Student: The target is a cupin type-2 domain-containing protein from Actinomycetota: MTLVFGNLTDGLDWVQMGLDQQDNPSYFWNDGGLLKDAPVNFRATFEDHMFVTTKPIEMRRFNRNPLRVTPGFTVPRHHHNVDEMLFVLQGEYHIEHYDNDEPETVTVRPGQVFVSRAGTAYTMTAGDEGVTYIETWPRPVAELETYWHDFGWAVRR

The starting nanobody, numbered sequentially, is: DVQLVESGGGLVQPGGSLRLSCAASGFTSSIYAMGWFRQAPGKEREFIGAIKLKSGRLFYAVSVKGRFTISRDNSKNTLYLQMNSLRPEDTAVYYCAALLPRDSFTVFFKYWGQGTLVTVSS

In silico complex, binder last:
């Protein structure tokens, strides 16, 4: 086959991110990979809120990571060692970032892109309908590093 | 009404062991995770560990890893904390907490017990 054709919004199989199963061994999907130093509340909860796909195209071979996130779930504040571009296919992603003294929030909608330069910290919160999006990097996934800025479950009374 | 009730606190010598229990009642929906926290006098409340009830996955704070063990019984609404090799710095009020599925995306547990005192002293 010289061509492979697929639809990124329909007919895909979504599996829980981070599960360490023999038929889905992924650098992204376990505590030993990019998420090993993430805040404990994120490491404990993301697998019930974040989903990845392996069909019909293995997009990770092209430095792409398609994701689906349930409504309201937040990826905690972090930055990467490389530039990242993400773009939304369905729903919305609310991005909070700090480029000056005060936080700024931007909403990424279908057809829009968000680019973070290496070292820029941000959070990502799925909208009321969730979000389906693709992350991309200009470098192989094995060279991606993630640095976390939150400390896990806060106690509140 | 939702209730979390801790028990099993008391006085224990350094190097000793103690087992805390937490009984959960009044929840009309399933519980996503249950956890243990502690608060020493004059300090902020500290995360100890948690269990996700569906999967059984366990998470521990570095300060207690290898010494404390979280488990539950077959009723699924009773949580235990087995504390071994206790040290004077483990002296604190120990709290049980619960997290519901709709709140699993938050940074804090919503439901709390009243606490049980553990004193580690000669």
């Amino acid at each position: 086959m010289t061509l492979v054709f697929g639809n990124l919004t329909d007919g895909l199989d979504w599996v829980q991110m981070g599960l360490d199963q023999q038929d889905n061994p992924s650098y992204f999907w376990n505590d030993g990979g990019l998420l090993k130093d993430a805040p404990v509340n994120f490491r404990a909860t993301f697998e019930d809120h974040m989903f990845v796909t392996t069909k019909p195209i293995e997009m990770r071979r092209f430095n792409r990571n398609p994701l689906r996130v349930t409504p309201g779930f937040t990826v905690p504040r972090h930055h990467h060692n490389v530039d990242e571009m993400l773009f939304v296919l369905q729903g919305e992603y609310h991005i909070e970032h700090y480029d000056n003294d005060e936080p700024e929030t931007v909403t990424v909608r279908p057809g829009q892109v968000f680019v973070s330069r290496a070292g820029t910290a941000y959070t990502m919160t799925a909208g009321d309908e969730g979000v389906t999006y693709i992350e991309t990097w200009p470098r192989p996934v094995a060279e991606l590093e993630t640095y976390w800025h939150d400390f896990g479950w806060a106690v509140r009374r | 009404d939702v209730q979390l009730v801790e028990s099993g606190g008391g006085l224990v010598q350094p190097g000793g062991s103690l087992r805390l229990s937490c009984a959960a009642s009044g929840f009309t929906s399933s519980i996503y995770a249950m956890g243990w926290f502690r608060q020493a006098p004059g300090k902020e409340r500290e995360f100890i560990g948690a269990i996700k009830l569906k999967s059984g996955r366990l998470f521990y704070a570095v300060s207690v890893k290898g010494r404390f063990t979280i488990s539950r019984d077959n009723s699924k609404n009773t949580l235990y904390l087995q504390m071994n090799s206790l040290r004077p710095e483990d002296t604190a009020v120990y709290y049980c907490a619960a997290l519901l599925p709709r709140d699993s995306f938050t940074v804090f547990f919503k439901y709390w017990g009243q606490g049980t005192l553990v004193t580690v002293s000669s």

All structures and effects on binding here are computed, not measured.

Binder Lys52, in CDR2, forms salt bridges with target Glu47 and Asp48, and packs against target Ala44 while hydrogen-bonding to its backbone. Would Lys52 to His lose grip?

Tutor: Yes, its predicted grip loosens, and no reliable pose emerges. Histidine is shorter and mostly neutral, so it probably cannot replace lysine against this acidic helix.

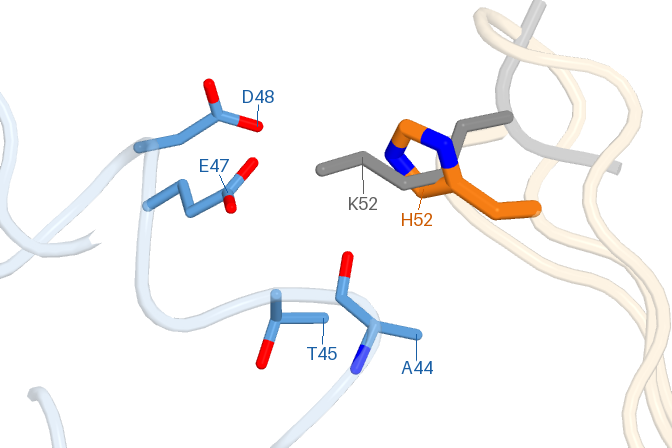
Binder Lys52 to His, with the old side chain gray, the new one orange, and target Ala44, Glu47 and Asp48 blue. Throughout, dashed lines are the polar contacts of just the one model drawn; the text goes by what most predictions agree on, which may be fewer bonds.

Student: Binder Phe59, in CDR2, rests on target Val40, Arg43 and Ala44, while Thr106, in CDR3, grazes target Asn41 and Trp153. Should Phe59 to Leu with Thr106 to Asn bind worse than the parent sequence?

Tutor: Yes, it is expected to bind worse. Its placement is uncertain, and neither mutation can be blamed individually.

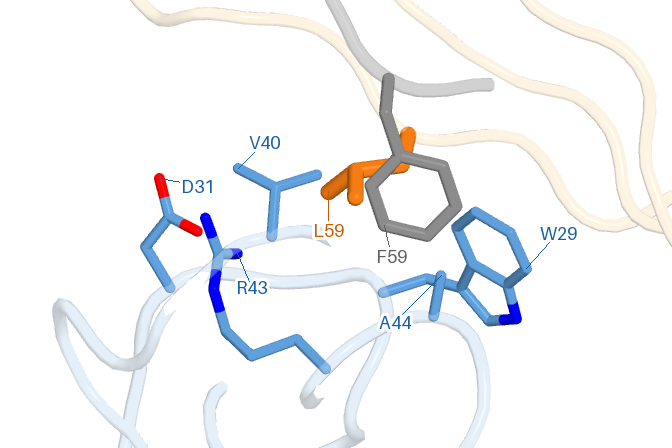
Phe59 to Leu, with target Val40, Arg43 and Ala44.

Student: Binder Phe105, in CDR3, lies against Gly72 and Phe73 on a target strand. Following Phe105 to Ser, how does binding compare?

Tutor: Predicted binding improves, and this becomes the parent sequence. Serine still contacts target Phe73 but not Gly72. Binder Ala50 and Trp112 also lose their packing on target Trp153 and Val155, respectively. These losses do not explain the gain, though a smaller residue may let the loop settle more easily.

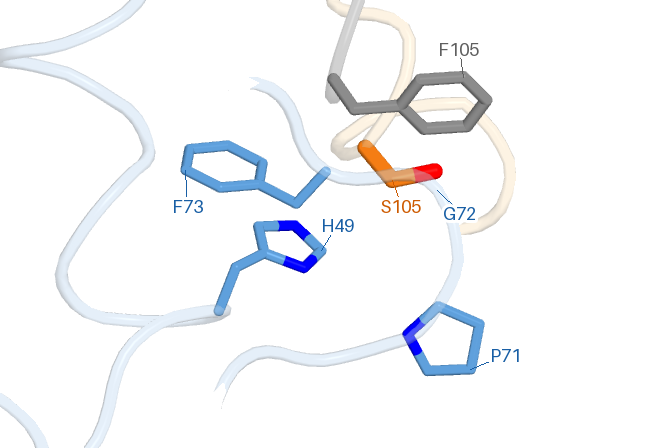
Phe105 to Ser, with target Gly72 and Phe73.

Student: Binder Ser104, in CDR3, hydrogen-bonds to His49 in a target helix. Would Ser104 to His weaken the hold?

Tutor: Yes, the modelled hold weakens. There is no dependable pose, but a ring may be too bulky where the small hydroxyl fits.

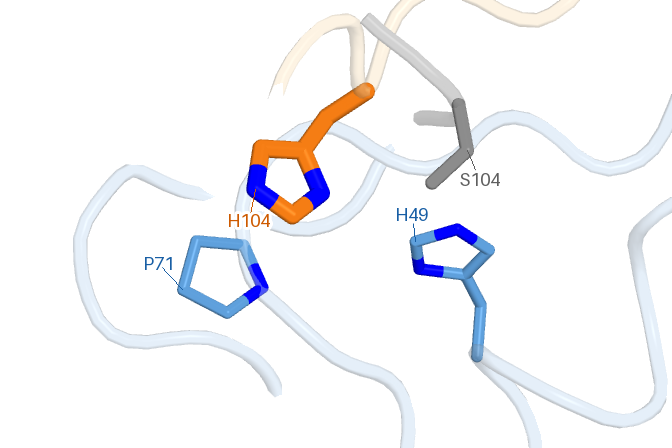
Ser104 to His, overlaid on the parent's pose, with target His49 and Pro71.

Student: Binder Phe109, in CDR3, packs against Trp153 in a target loop. Should Phe109 to Leu bind less well?

Tutor: Yes, it is predicted to bind far worse, with no trustworthy pose. Leucine remains hydrophobic, but may match tryptophan's broad ring less well than a flat aromatic does.

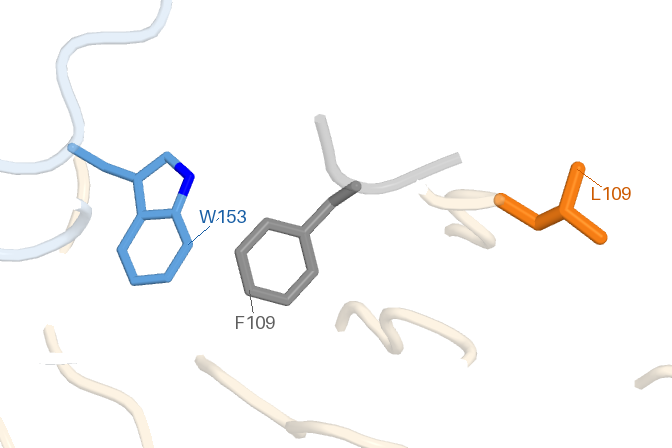
Phe109 to Leu, overlaid on the parent's pose, with target Trp153.

Student: Binder Ala33, in CDR1, has no steady target contact, and Phe108, in CDR3, only brushes target Val155. How does Ala33 to Val with Phe108 to Lys compare?

Tutor: It binds better in the prediction, so both mutations join the parent sequence. Val33 lightly touches target Trp153, Lys108 makes no lasting contact, and binder Leu99 loses its packing on that tryptophan. Valine may fill a gap, or lysine may suit an exposed position, but their effects cannot be separated.

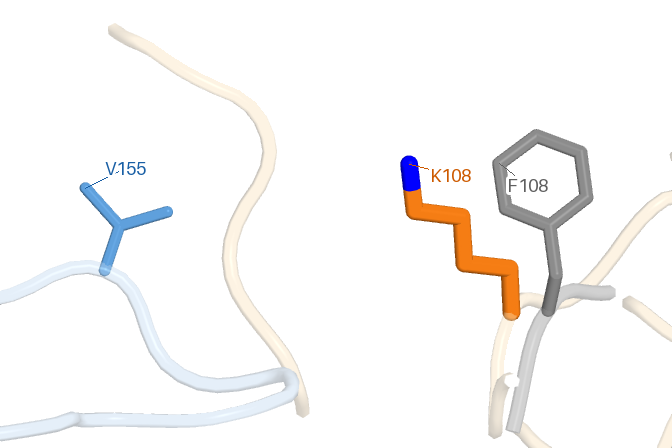
Phe108 to Lys, with target Val155.

Student: Binder Phe59 still covers target Val40, Arg43 and Ala44. Would Phe59 to Lys loosen the grip?

Tutor: Yes, the computed grip loosens greatly, and the binder cannot be placed with confidence. Lysine probably sacrifices nonpolar packing while bringing a positive charge near target Arg43.

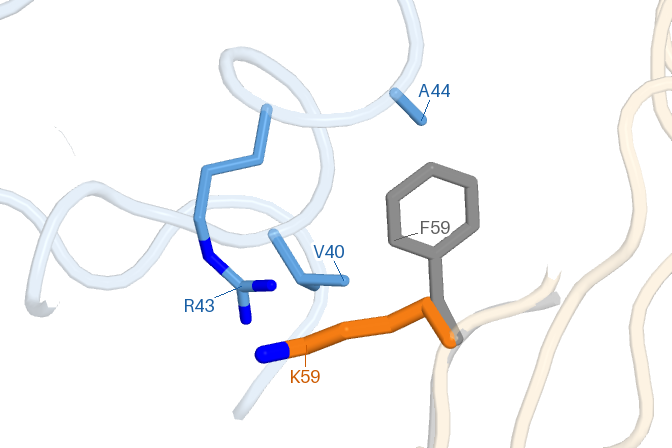
Phe59 to Lys, overlaid on the parent's pose, with target Val40, Arg43 and Ala44.

Student: Binder Arg57, in CDR2, forms a salt bridge with target Glu47. Should Arg57 to Pro bind worse?

Tutor: Yes, weaker binding is expected. Proline makes no steady target contact. Losing the charge pair is the likely cause, although proline may also constrain the backbone.

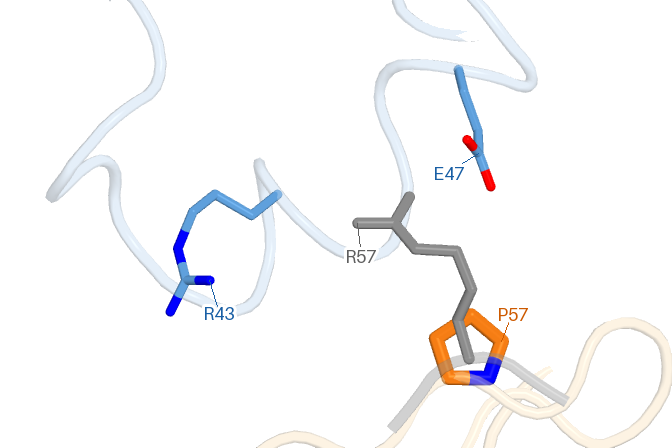
Arg57 to Pro, with target Arg43 and Glu47.

Student: Binder Leu99, in CDR3, now just grazes target Trp153. How does the binder fare after Leu99 to Arg?

Tutor: Its predicted binding is far worse. No convincing pose is available, but a long, charged side chain probably fits poorly among the nonpolar residues around that tryptophan.

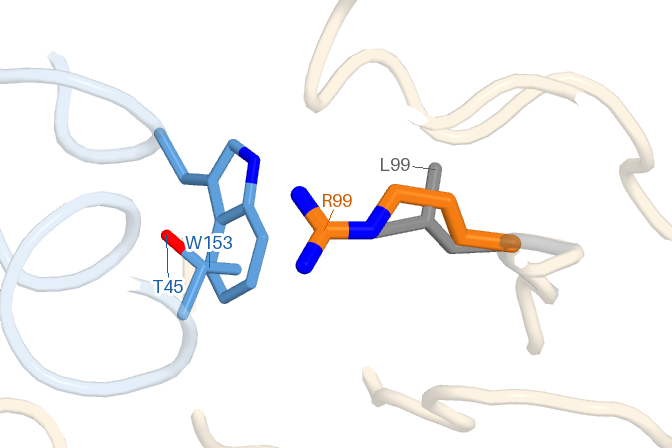
Leu99 to Arg, overlaid on the parent's pose, with target Thr45 and Trp153.

Student: Would Phe59 to Val, replacing the binder's ring over target Val40, Arg43 and Ala44, cost grip?

Tutor: Yes, the modelled grip slackens. Valine reaches only target Ala44, suggesting that this position needs size as well as hydrophobicity.

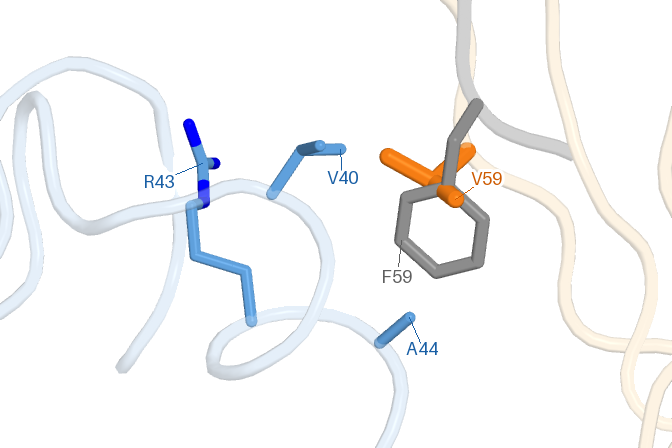
Phe59 to Val, with target Val40, Arg43 and Ala44.

Student: Binder Ser104 has its hydrogen bond to target His49. Should Ser104 to Ala bind worse than the parent sequence?

Tutor: Yes, it is computed to bind worse. Alanine only brushes the histidine. Since it is essentially serine without the hydroxyl, the hydrogen bond appears to matter.

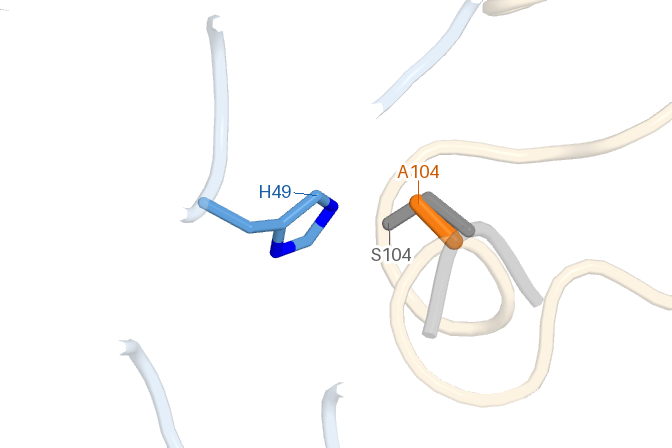
Ser104 to Ala, with target His49.

Student: Binder Val33 lightly touches target Trp153. Following Val33 to Glu, how does binding compare?

Tutor: Predicted binding falls sharply, leaving no reliable pose. Burying a carboxylate beside the tryptophan would probably cost it favorable contact with water.

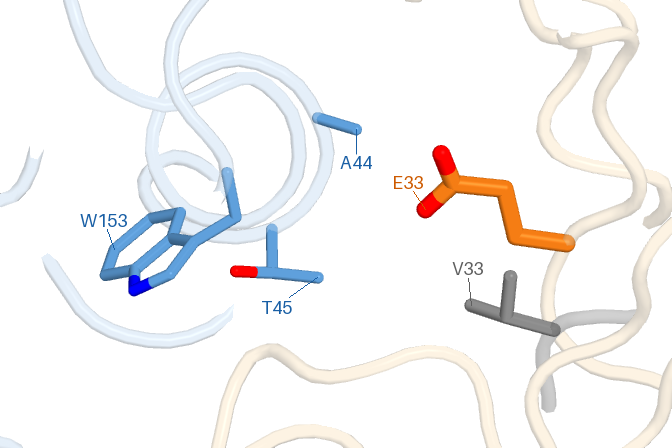
Val33 to Glu, with target Ala44, Thr45 and Trp153.

Student: Binder Val107, in CDR3, packs against target Asn41 and Thr45, and its backbone hydrogen-bonds to target Trp153. Would Val107 to Gly lose grip?

Tutor: No, its predicted grip tightens, and it becomes the parent sequence. Glycine keeps the backbone bond and gives up the packing. Perhaps a side chain here crowds the target helix, or glycine allows a more comfortable turn.

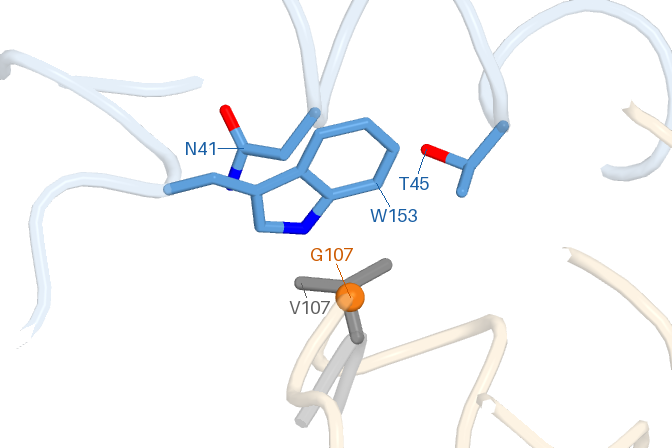
Val107 to Gly, with target Asn41, Thr45 and Trp153.

Student: In this parent sequence, binder Leu99 sits against target Trp153 again, and Ser104 bonds to target His49. Should Leu99 to Trp with Ser104 to Arg bind worse?

Tutor: Yes, much worse binding is expected, and the pose is unresolved. Both mutations add bulk and could cause crowding, but neither is isolated.

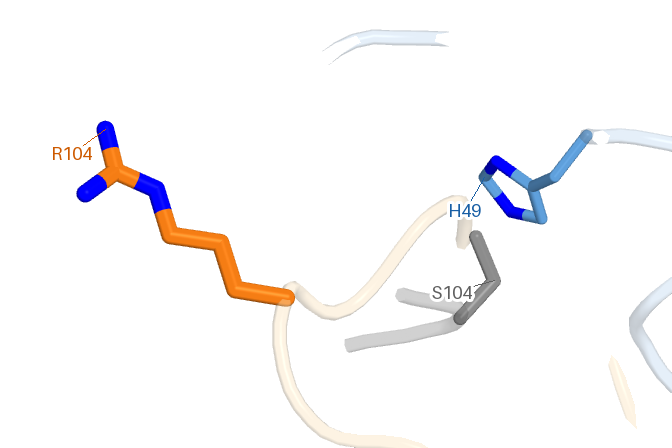
Ser104 to Arg, overlaid on the parent's pose, with target His49.

Student: Binder Ser104 bonds to target His49, and the Gly107 backbone to target Trp153. How does Ser104 to Ala with Gly107 to Leu compare?

Tutor: Modelled binding is far worse. Ala104 scarcely reaches target His49. Leu107 keeps the backbone bond and packs against target Asn41 and Thr45, while binder Ser105 gains contact with target Gly72. The alanine alone costs less in the earlier parent sequence, so leucine's bulk may add to the penalty despite the extra contacts.

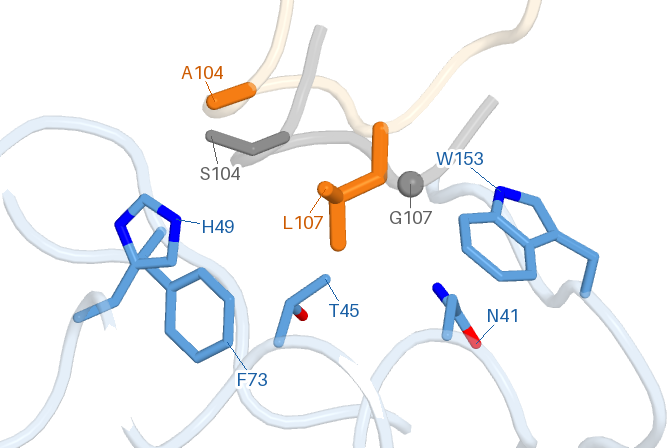
Ser104 to Ala and Gly107 to Leu, with target Asn41, Thr45, His49 and Trp153.

Student: With binder Ser104 bonded to target His49 and Phe109 against target Trp153, would Ser104 to Gln plus Phe109 to Leu loosen the hold?

Tutor: Yes, the predicted hold loosens. Glutamine hydrogen-bonds to and packs against the histidine, and leucine still meets the tryptophan, so the contacts alone do not explain the loss. Either replacement may fit less well.

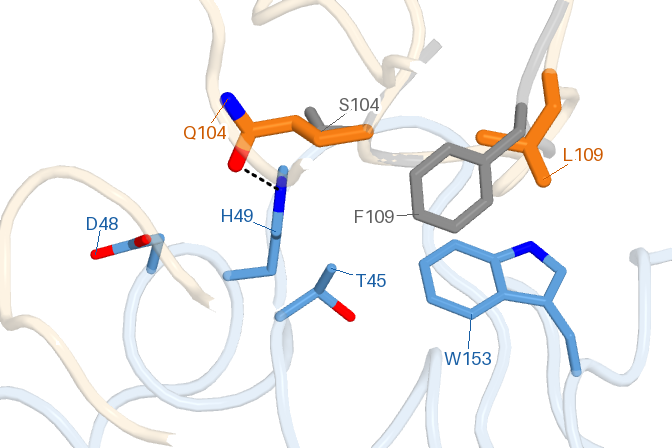
Ser104 to Gln and Phe109 to Leu, with target His49 and Trp153.

Student: Which variant ranks best overall?

Tutor: The one carrying Ala33 to Val, Phe105 to Ser, Val107 to Gly and Phe108 to Lys. It is predicted to bind far better than the start, with moderate confidence in its modelled interface. Its sequence is: DVQLVESGGGLVQPGGSLRLSCAASGFTSSIYVMGWFRQAPGKEREFIGAIKLKSGRLFYAVSVKGRFTISRDNSKNTLYLQMNSLRPEDTAVYYCAALLPRDSSTGKFKYWGQGTLVTVSS

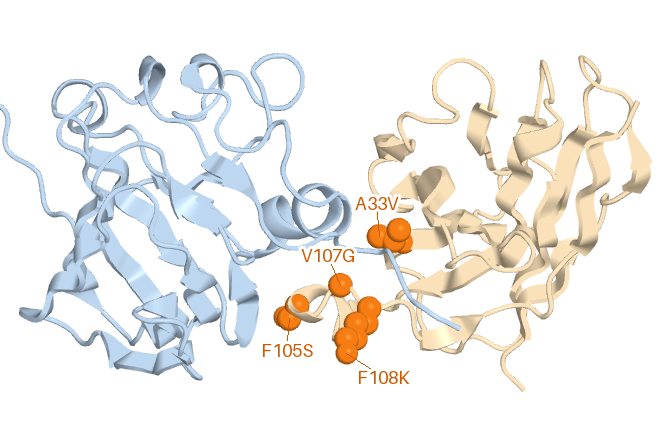
The final complex, with the target pale blue, the binder pale orange and side chains that differ from the start as orange spheres.

Student: What does this target want from a binder?

Tutor: Along the target's helical surface, the predictions favor positive charges at binder positions 52 and 57 facing the acidic patch of Glu47 and Asp48, where binder Tyr32 also hydrogen-bonds. They favor a broad aromatic at binder position 59 over target Val40, Arg43 and Ala44, and serine's small hydroxyl at 104 for target His49.

Around target Trp153, they favor a nonpolar enclosure of binder Val33, Leu99 and Phe109, joined by framework Phe37 and Phe47. In CDR3, small residues do well, with serine at 105 and glycine at 107, even though they give up contacts. The things to avoid are charges at binder positions 33, 59 and 99, loss of the rings at 59 and 109, and bulk at 104, 105 and 107.